Nanobody designs against ribosomal protein L7/L12

A glutamine on a strand of the target meets several CDR2 residues of the starting nanobody, beside a patch rich in leucines. The target is 50S ribosomal protein L7/L12 from Oscillatoria sp. FACHB-1407, or possibly one domain of it. Every structure and binding outcome here is computed, and none is measured.

Target: MERKLDLILEHLGIQLDATEFDVILAEVPPTHKISVIKTVRELTSLRLKDAKELVESAPVLLQTRSPLEKATTIKRHLEEAGAIVTITPHL

Starting nanobody: QVQLVESGGGLVQAGDSLRLSCAASGRISRINAMGWFRQAPGKERERVASIQLFGGDTDYADSVKGRFTISRDNAKRTLYLQMNTLKPEDTAVYYCAAVSRTRRKYWGQGTQVTVSS

Numbering is sequential along each chain, not by an antibody scheme. Swaps are made in the binder, on the best design so far, called the reference.

Design 1. Tyrosine in place of Phe54, arginine in place of Gly55: probably a far worse binder. Phe54, in CDR2, lies against target Leu43, Thr44, Leu54, Leu62 and Ile74, while Gly55 grazes target Gln63. The variant has no reliable pose. A hydroxyl or a bulky charge may suit this greasy patch poorly.

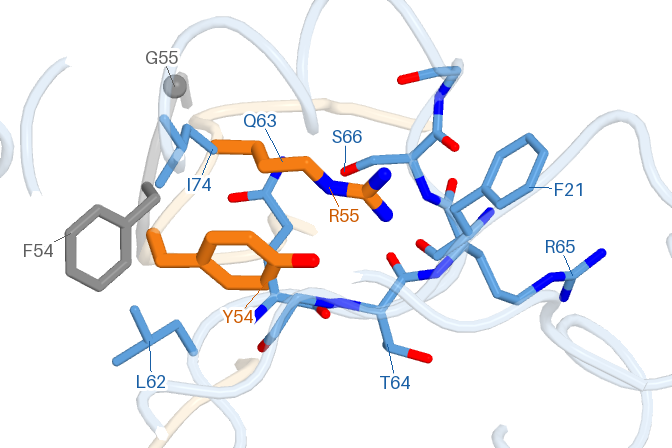
Tyr54 and Arg55 overlaid on the reference pose near target Leu62, Gln63 and Ile74, with old side chains gray, new ones orange and target residues blue. Here and below, any dashes link polar atoms that lie close in one sampled model; a bond that most other predictions lack is treated as absent in the text.

Design 2. The predicted effect of serine in place of Asp57 and lysine in place of Arg101 is strongly negative. Asp57 hydrogen-bonds to target Gln63 and forms a salt bridge with Lys70; Arg101, in CDR3, rests on target Val60 and Leu61. No dependable pose remains. Serine cannot keep the salt bridge, a plausible cause.

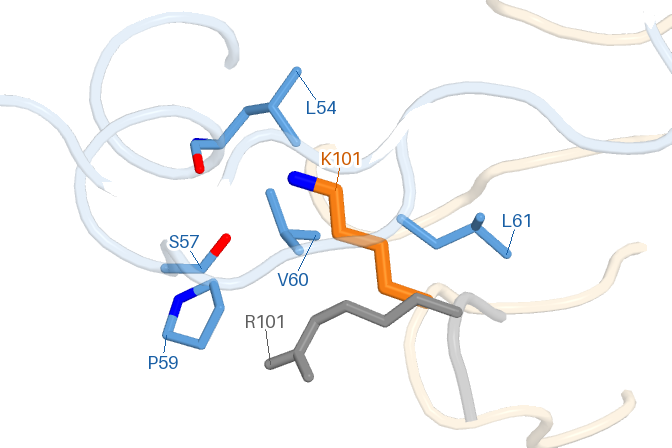
Lys101 overlaid on the reference pose near target Val60 and Leu61.

Design 3. Isoleucine in place of Leu53 and leucine in place of Asp59 make a poorer predicted binder than the reference. Leu53 covers target Thr44 and Leu46, and Asp59 has no stable contact. The new pose is uncertain, leaving the loss unexplained.

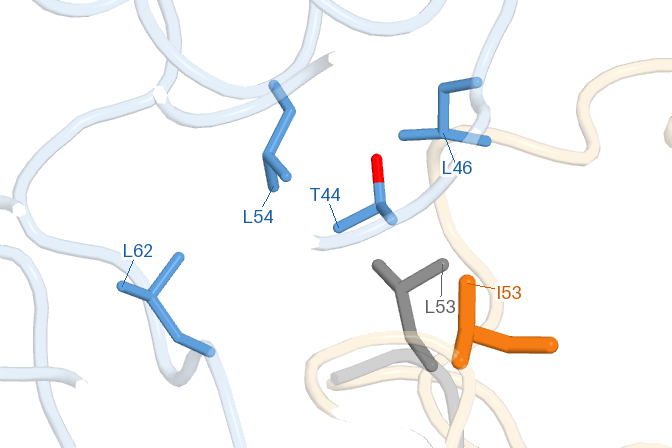
Isoleucine in place of Leu53, near target Thr44 and Leu46.

Design 4. With glycine in place of Arg101 and methionine in place of Arg103, the variant is modelled to bind about as well as the reference, which stays. Gly101 only skims target Val60 and Leu61, and position 103 moves its faint contact from target His90 to Leu61. Arg101 seems dispensable here, which points toward the Asp57 swap in design 2.

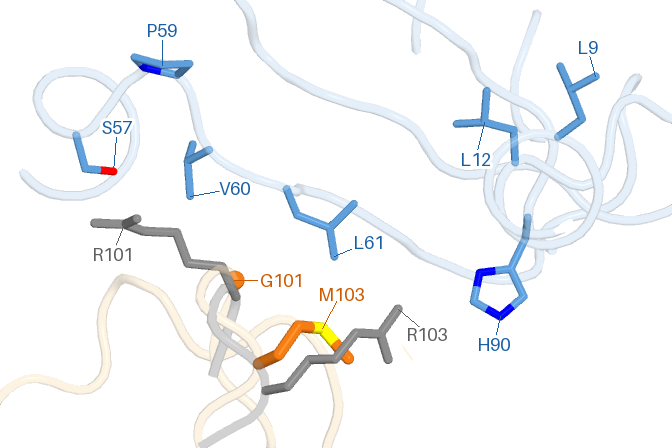
Gly101 and Met103 near target Val60, Leu61 and His90.

Design 5. Aspartate in place of Ser29 with valine in place of Phe54 is predicted to reduce affinity sharply. Ser29, in CDR1, touches target Asp50 and hydrogen-bonds to Glu53, so an acid there may be repelled. Valine also offers the hydrophobic patch less surface. Without a trustworthy pose, the two cannot be separated.

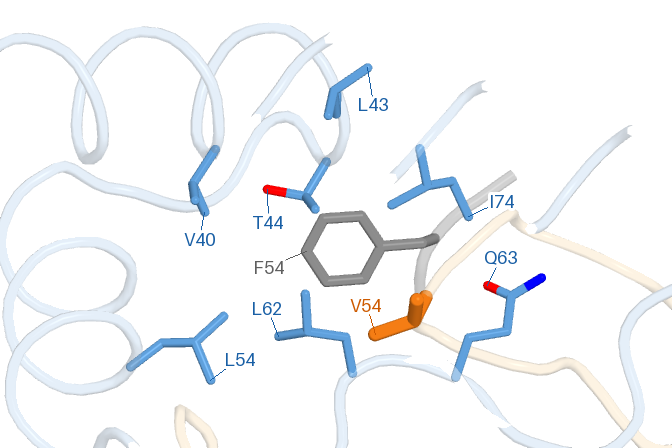
Val54 overlaid on the reference pose among target Leu43, Leu54, Leu62 and Ile74.

Design 6. Isoleucine in place of Arg30, leucine in place of Gly55: probably a better binder, and the new reference. Position 30 makes no lasting contact either way. Leu55 reaches target Lys70, Thr73 and Ile74 on a helix and forms a backbone hydrogen bond with target Leu43. Covering this surface, which glycine leaves bare, is the likelier source of the gain.

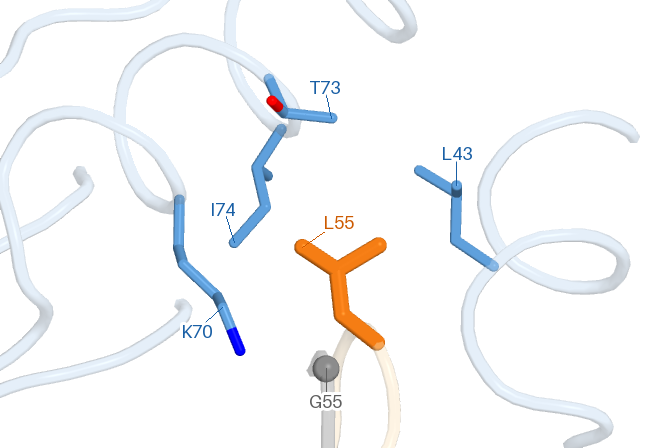
Leucine in place of Gly55, with target Leu43, Lys70, Thr73 and Ile74.

Design 7. The computed effect of isoleucine in place of Leu55 and glutamine in place of Arg101 is neutral, so neither is kept. Ile55 holds target Thr73 and Ile74 but loses Lys70 and the Leu43 bond; Gln101 retains only target Val60. New hydrogen bonds, from binder Asp57 to target Ser66 and binder Ala75 to target Ser45, may compensate.

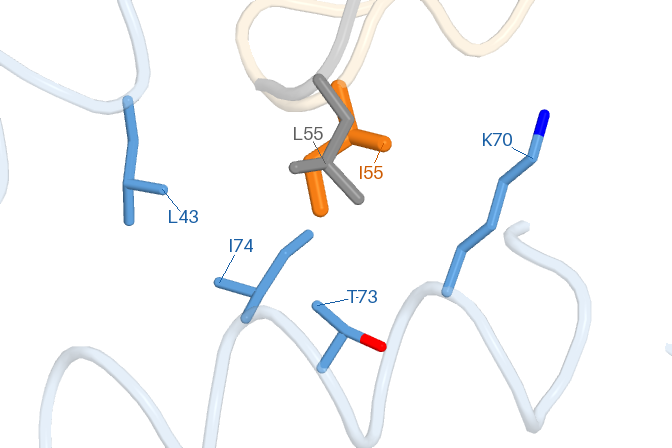
Isoleucine in place of Leu55, near target Thr73 and Ile74.

Design 8. Leucine in place of Asn32 and glutamine in place of Leu53 make a better predicted binder, which becomes the reference. Where Asn32 brushes the target's strand, Leu32 settles onto Leu61, Gln63 and Thr64. Gln53 keeps target Thr44 and Leu46, and binder Gln52, Asp57 and Arg101 gain contacts. Closer packing overall may explain the result.

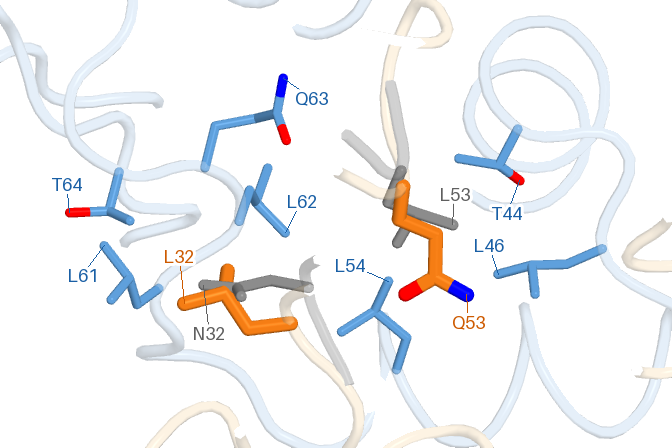
Leu32 and Gln53 with target Thr44, Leu46, Leu61, Gln63 and Thr64.

Design 9. With tyrosine in place of Gln53 and leucine in place of Arg101, the variant is expected to bind far worse. Tyr53 keeps target Leu46 but loses Thr44. Leu101 cannot make the hydrogen bonds Arg101 now has to the backbone of target Leu61 and Leu62. Binder Leu32 and Leu55 also shed contacts, so the ring at 53 may be displacing its neighbours.

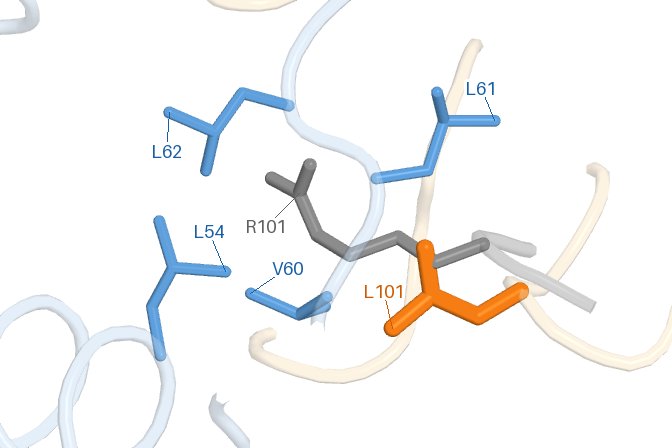
Leucine in place of Arg101, near target Val60, Leu61 and Leu62.

Design 10. Threonine in place of Gln53 with valine in place of Phe54 is affinity-neutral in the model, and the reference stands. Thr53 preserves the old contacts. Val54 keeps target Thr44, Leu62 and Ile74 but loses Leu43 and Leu54, and binder Leu55 loosens. Valine is tolerated here, so design 5 may reflect Asp29 or the absence of later swaps such as Leu55.

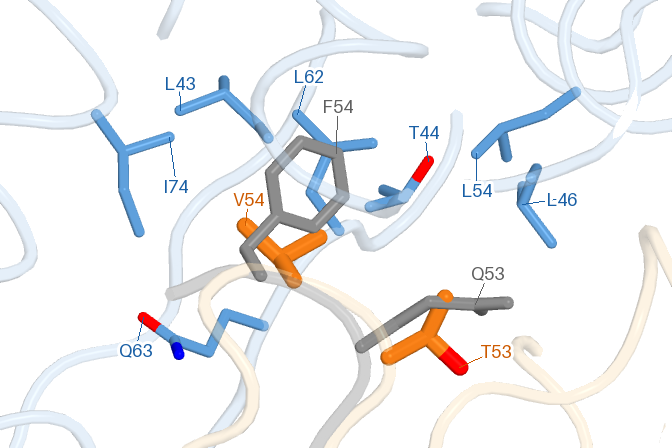
Thr53 and Val54 near target Thr44, Leu46, Leu62 and Ile74.

Design 11. Lysine in place of Arg27, asparagine in place of Leu32: probably a neutral change, and not carried forward. Lys27 adds a faint touch on target Glu53, and Asn32 returns to skimming the strand. This cautions against crediting Leu32 alone for design 8.

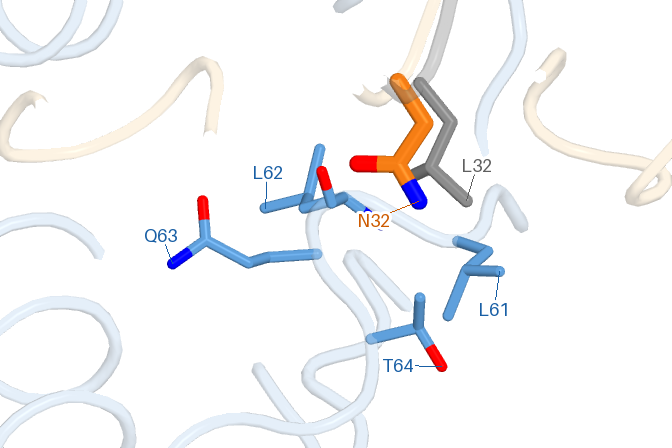
Asparagine in place of Leu32, beside target Leu61 through Thr64.

Design 12. The predicted effect of tyrosine in place of Leu32 and glutamine in place of Phe54 is strongly negative, with no reliable pose. Glutamine would put a polar amide among the target's leucines, and tyrosine may crowd the strand that Leu32 lies on.

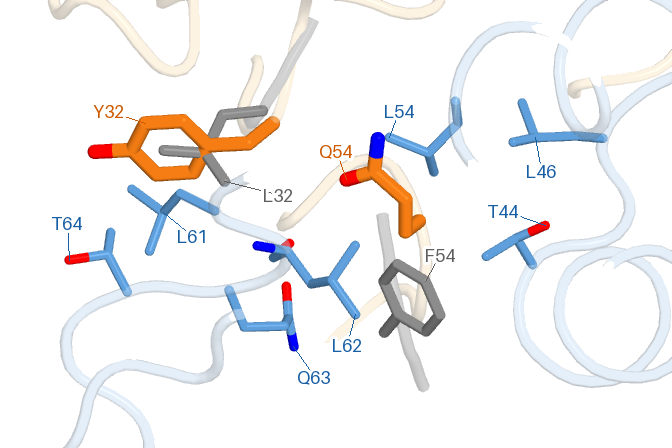
Tyr32 and Gln54 overlaid on the reference pose near target Leu54, Leu61, Leu62 and Gln63.

Design 13. Tyrosine in place of Ile28 and tyrosine in place of Gln52 make a better predicted binder, and both are kept. Tyr28 adds target Leu46 to the existing Asp50 contact. Tyr52 stays on target Gln63 but gives up the packing and hydrogen bond to Thr64. The rings may cover more surface, though neither is tested alone.

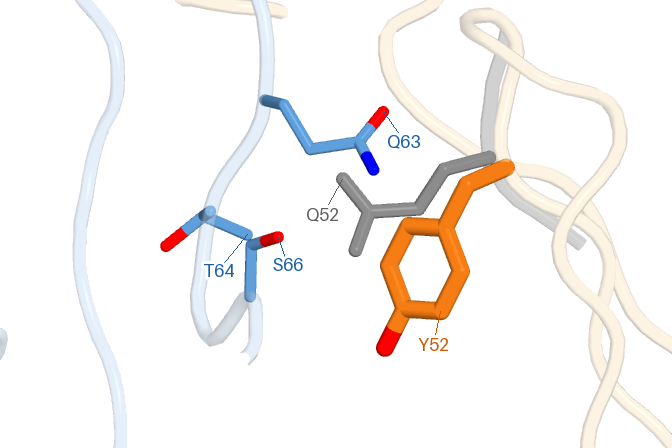
Tyrosine in place of Gln52, near target Gln63, Thr64 and Ser66.

Design 14. With valine in place of Gln53 and phenylalanine in place of Arg101, the variant is modelled to bind about as well as the reference, which stays. Val53 leaves target Thr44 and Leu46. Phe101 keeps only target Val60, without arginine's backbone bonds. Binder Tyr52 gains a hydrogen bond to target Thr64, perhaps offsetting these losses.

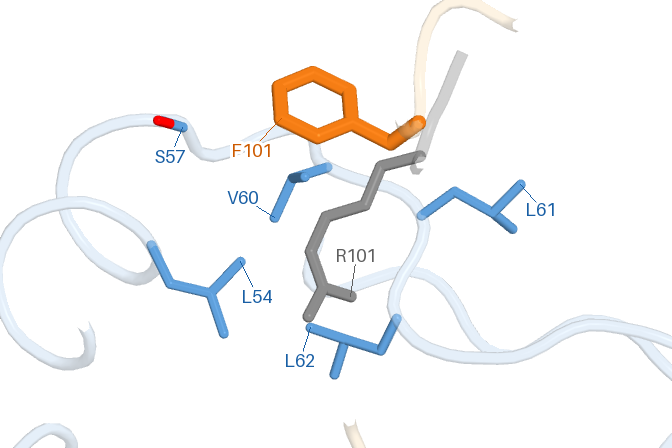
Phenylalanine in place of Arg101, near target Leu54, Val60 and Leu61.

Design 15. Phenylalanine in place of Arg101 with histidine in place of Arg104 is predicted to enhance affinity, giving a new reference. Phe101 now covers both target Val60 and Leu61, a nonpolar surface suited to a ring. Position 104 stays out of steady contact. Binder Tyr52 and Arg72 gain hydrogen bonds to the backbone of target Arg65 and Thr44 respectively, and binder Arg103 reaches target Leu61. The difference from design 14 could come from keeping Gln53 or adding His104.

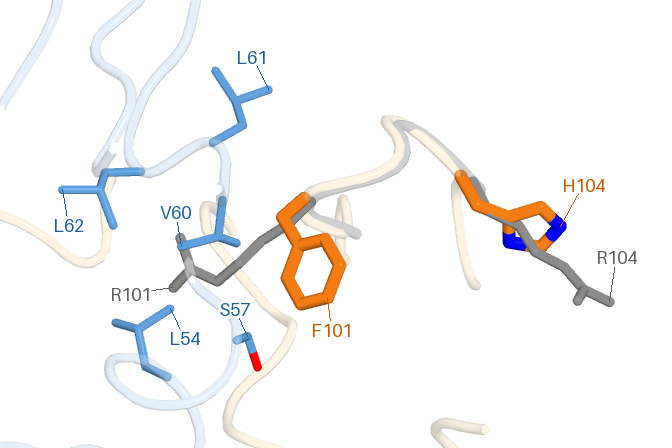
Phe101 and His104, with target Val60, Leu61 and Leu62.

Design 16. Glycine in place of Tyr28, aspartate in place of Phe54: probably a far worse binder, and its pose is unresolved. Glycine removes the ring lying on target Leu46 and Asp50. Aspartate would bury a charge in a hydrophobic patch that now includes target Val40, which is likely costly.

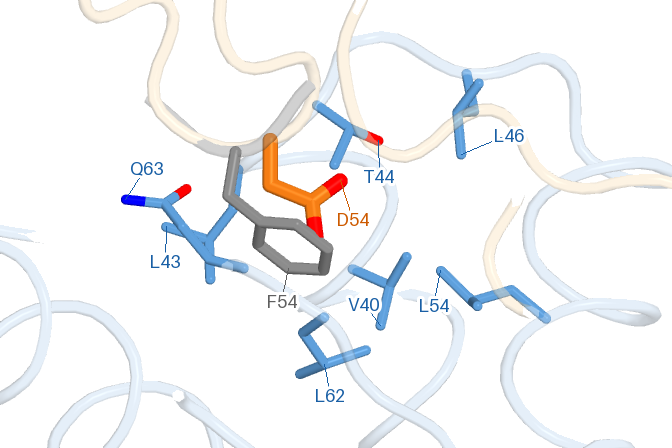
Asp54 overlaid on the reference pose among target Val40, Leu43, Leu54 and Leu62.

Design 17. The computed effect of phenylalanine in place of Leu32 and glutamate in place of Tyr52 is strongly negative. Phe32 shifts from target Leu61 and Leu62 to Gln63 and Thr64. Glu52 hydrogen-bonds to target Gln63 but loses tyrosine's bonds to the Thr64 and Arg65 backbone. Binder Leu55 and Asp57 lose contacts too, suggesting that CDR2 is unseated.

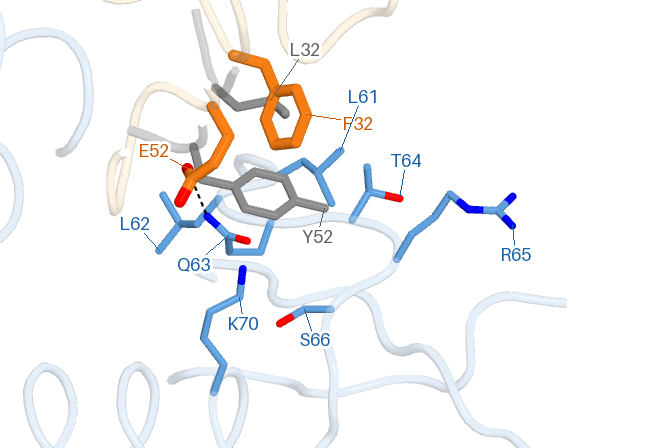
Phe32 and Glu52 beside target Leu61 through Ser66, and Lys70.

The best overall is design 15, predicted to bind far better than the start, with a confidently modelled interface. It carries Tyr28, Ile30, Leu32, Tyr52, Gln53, Leu55, Phe101 and His104.

Final nanobody: QVQLVESGGGLVQAGDSLRLSCAASGRYSIILAMGWFRQAPGKERERVASIYQFLGDTDYADSVKGRFTISRDNAKRTLYLQMNTLKPEDTAVYYCAAVSFTRHKYWGQGTQVTVSS

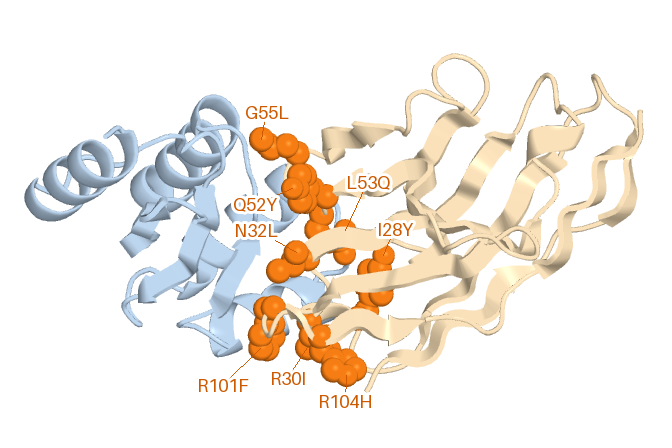
The final complex, target pale blue and binder pale orange, with side chains that differ from the start as orange spheres.

The predictions favor a hydrophobic core in CDR2: phenylalanine at binder position 54 against target Leu43, Leu54, Leu62 and Ile74, and leucine at 55 along the helix bearing Thr73. Valine at 54 and isoleucine at 55 are each tolerated in one pairing. Around this core they favor tyrosines at 28 and 52, leucine at 32, glutamine at 53, and phenylalanine at 101 over target Val60 and Leu61, although 101 accepts varied side chains.

The favored design also keeps its polar rim. Binder Ser29 bonds to target Glu53, and binder Asp57, Arg77 and Arg103 pair with target Lys70, Asp50 and Asp22 respectively. Framework Arg72 and Asn74 hold the backbone of target Thr44.

The predictions disfavor polar or charged groups at 54, arginine at 55, rings at 32 or 53, acids at 29 or 52, and loss of Asp57. Each of these comes with a second swap, so the blame on any one remains an inference.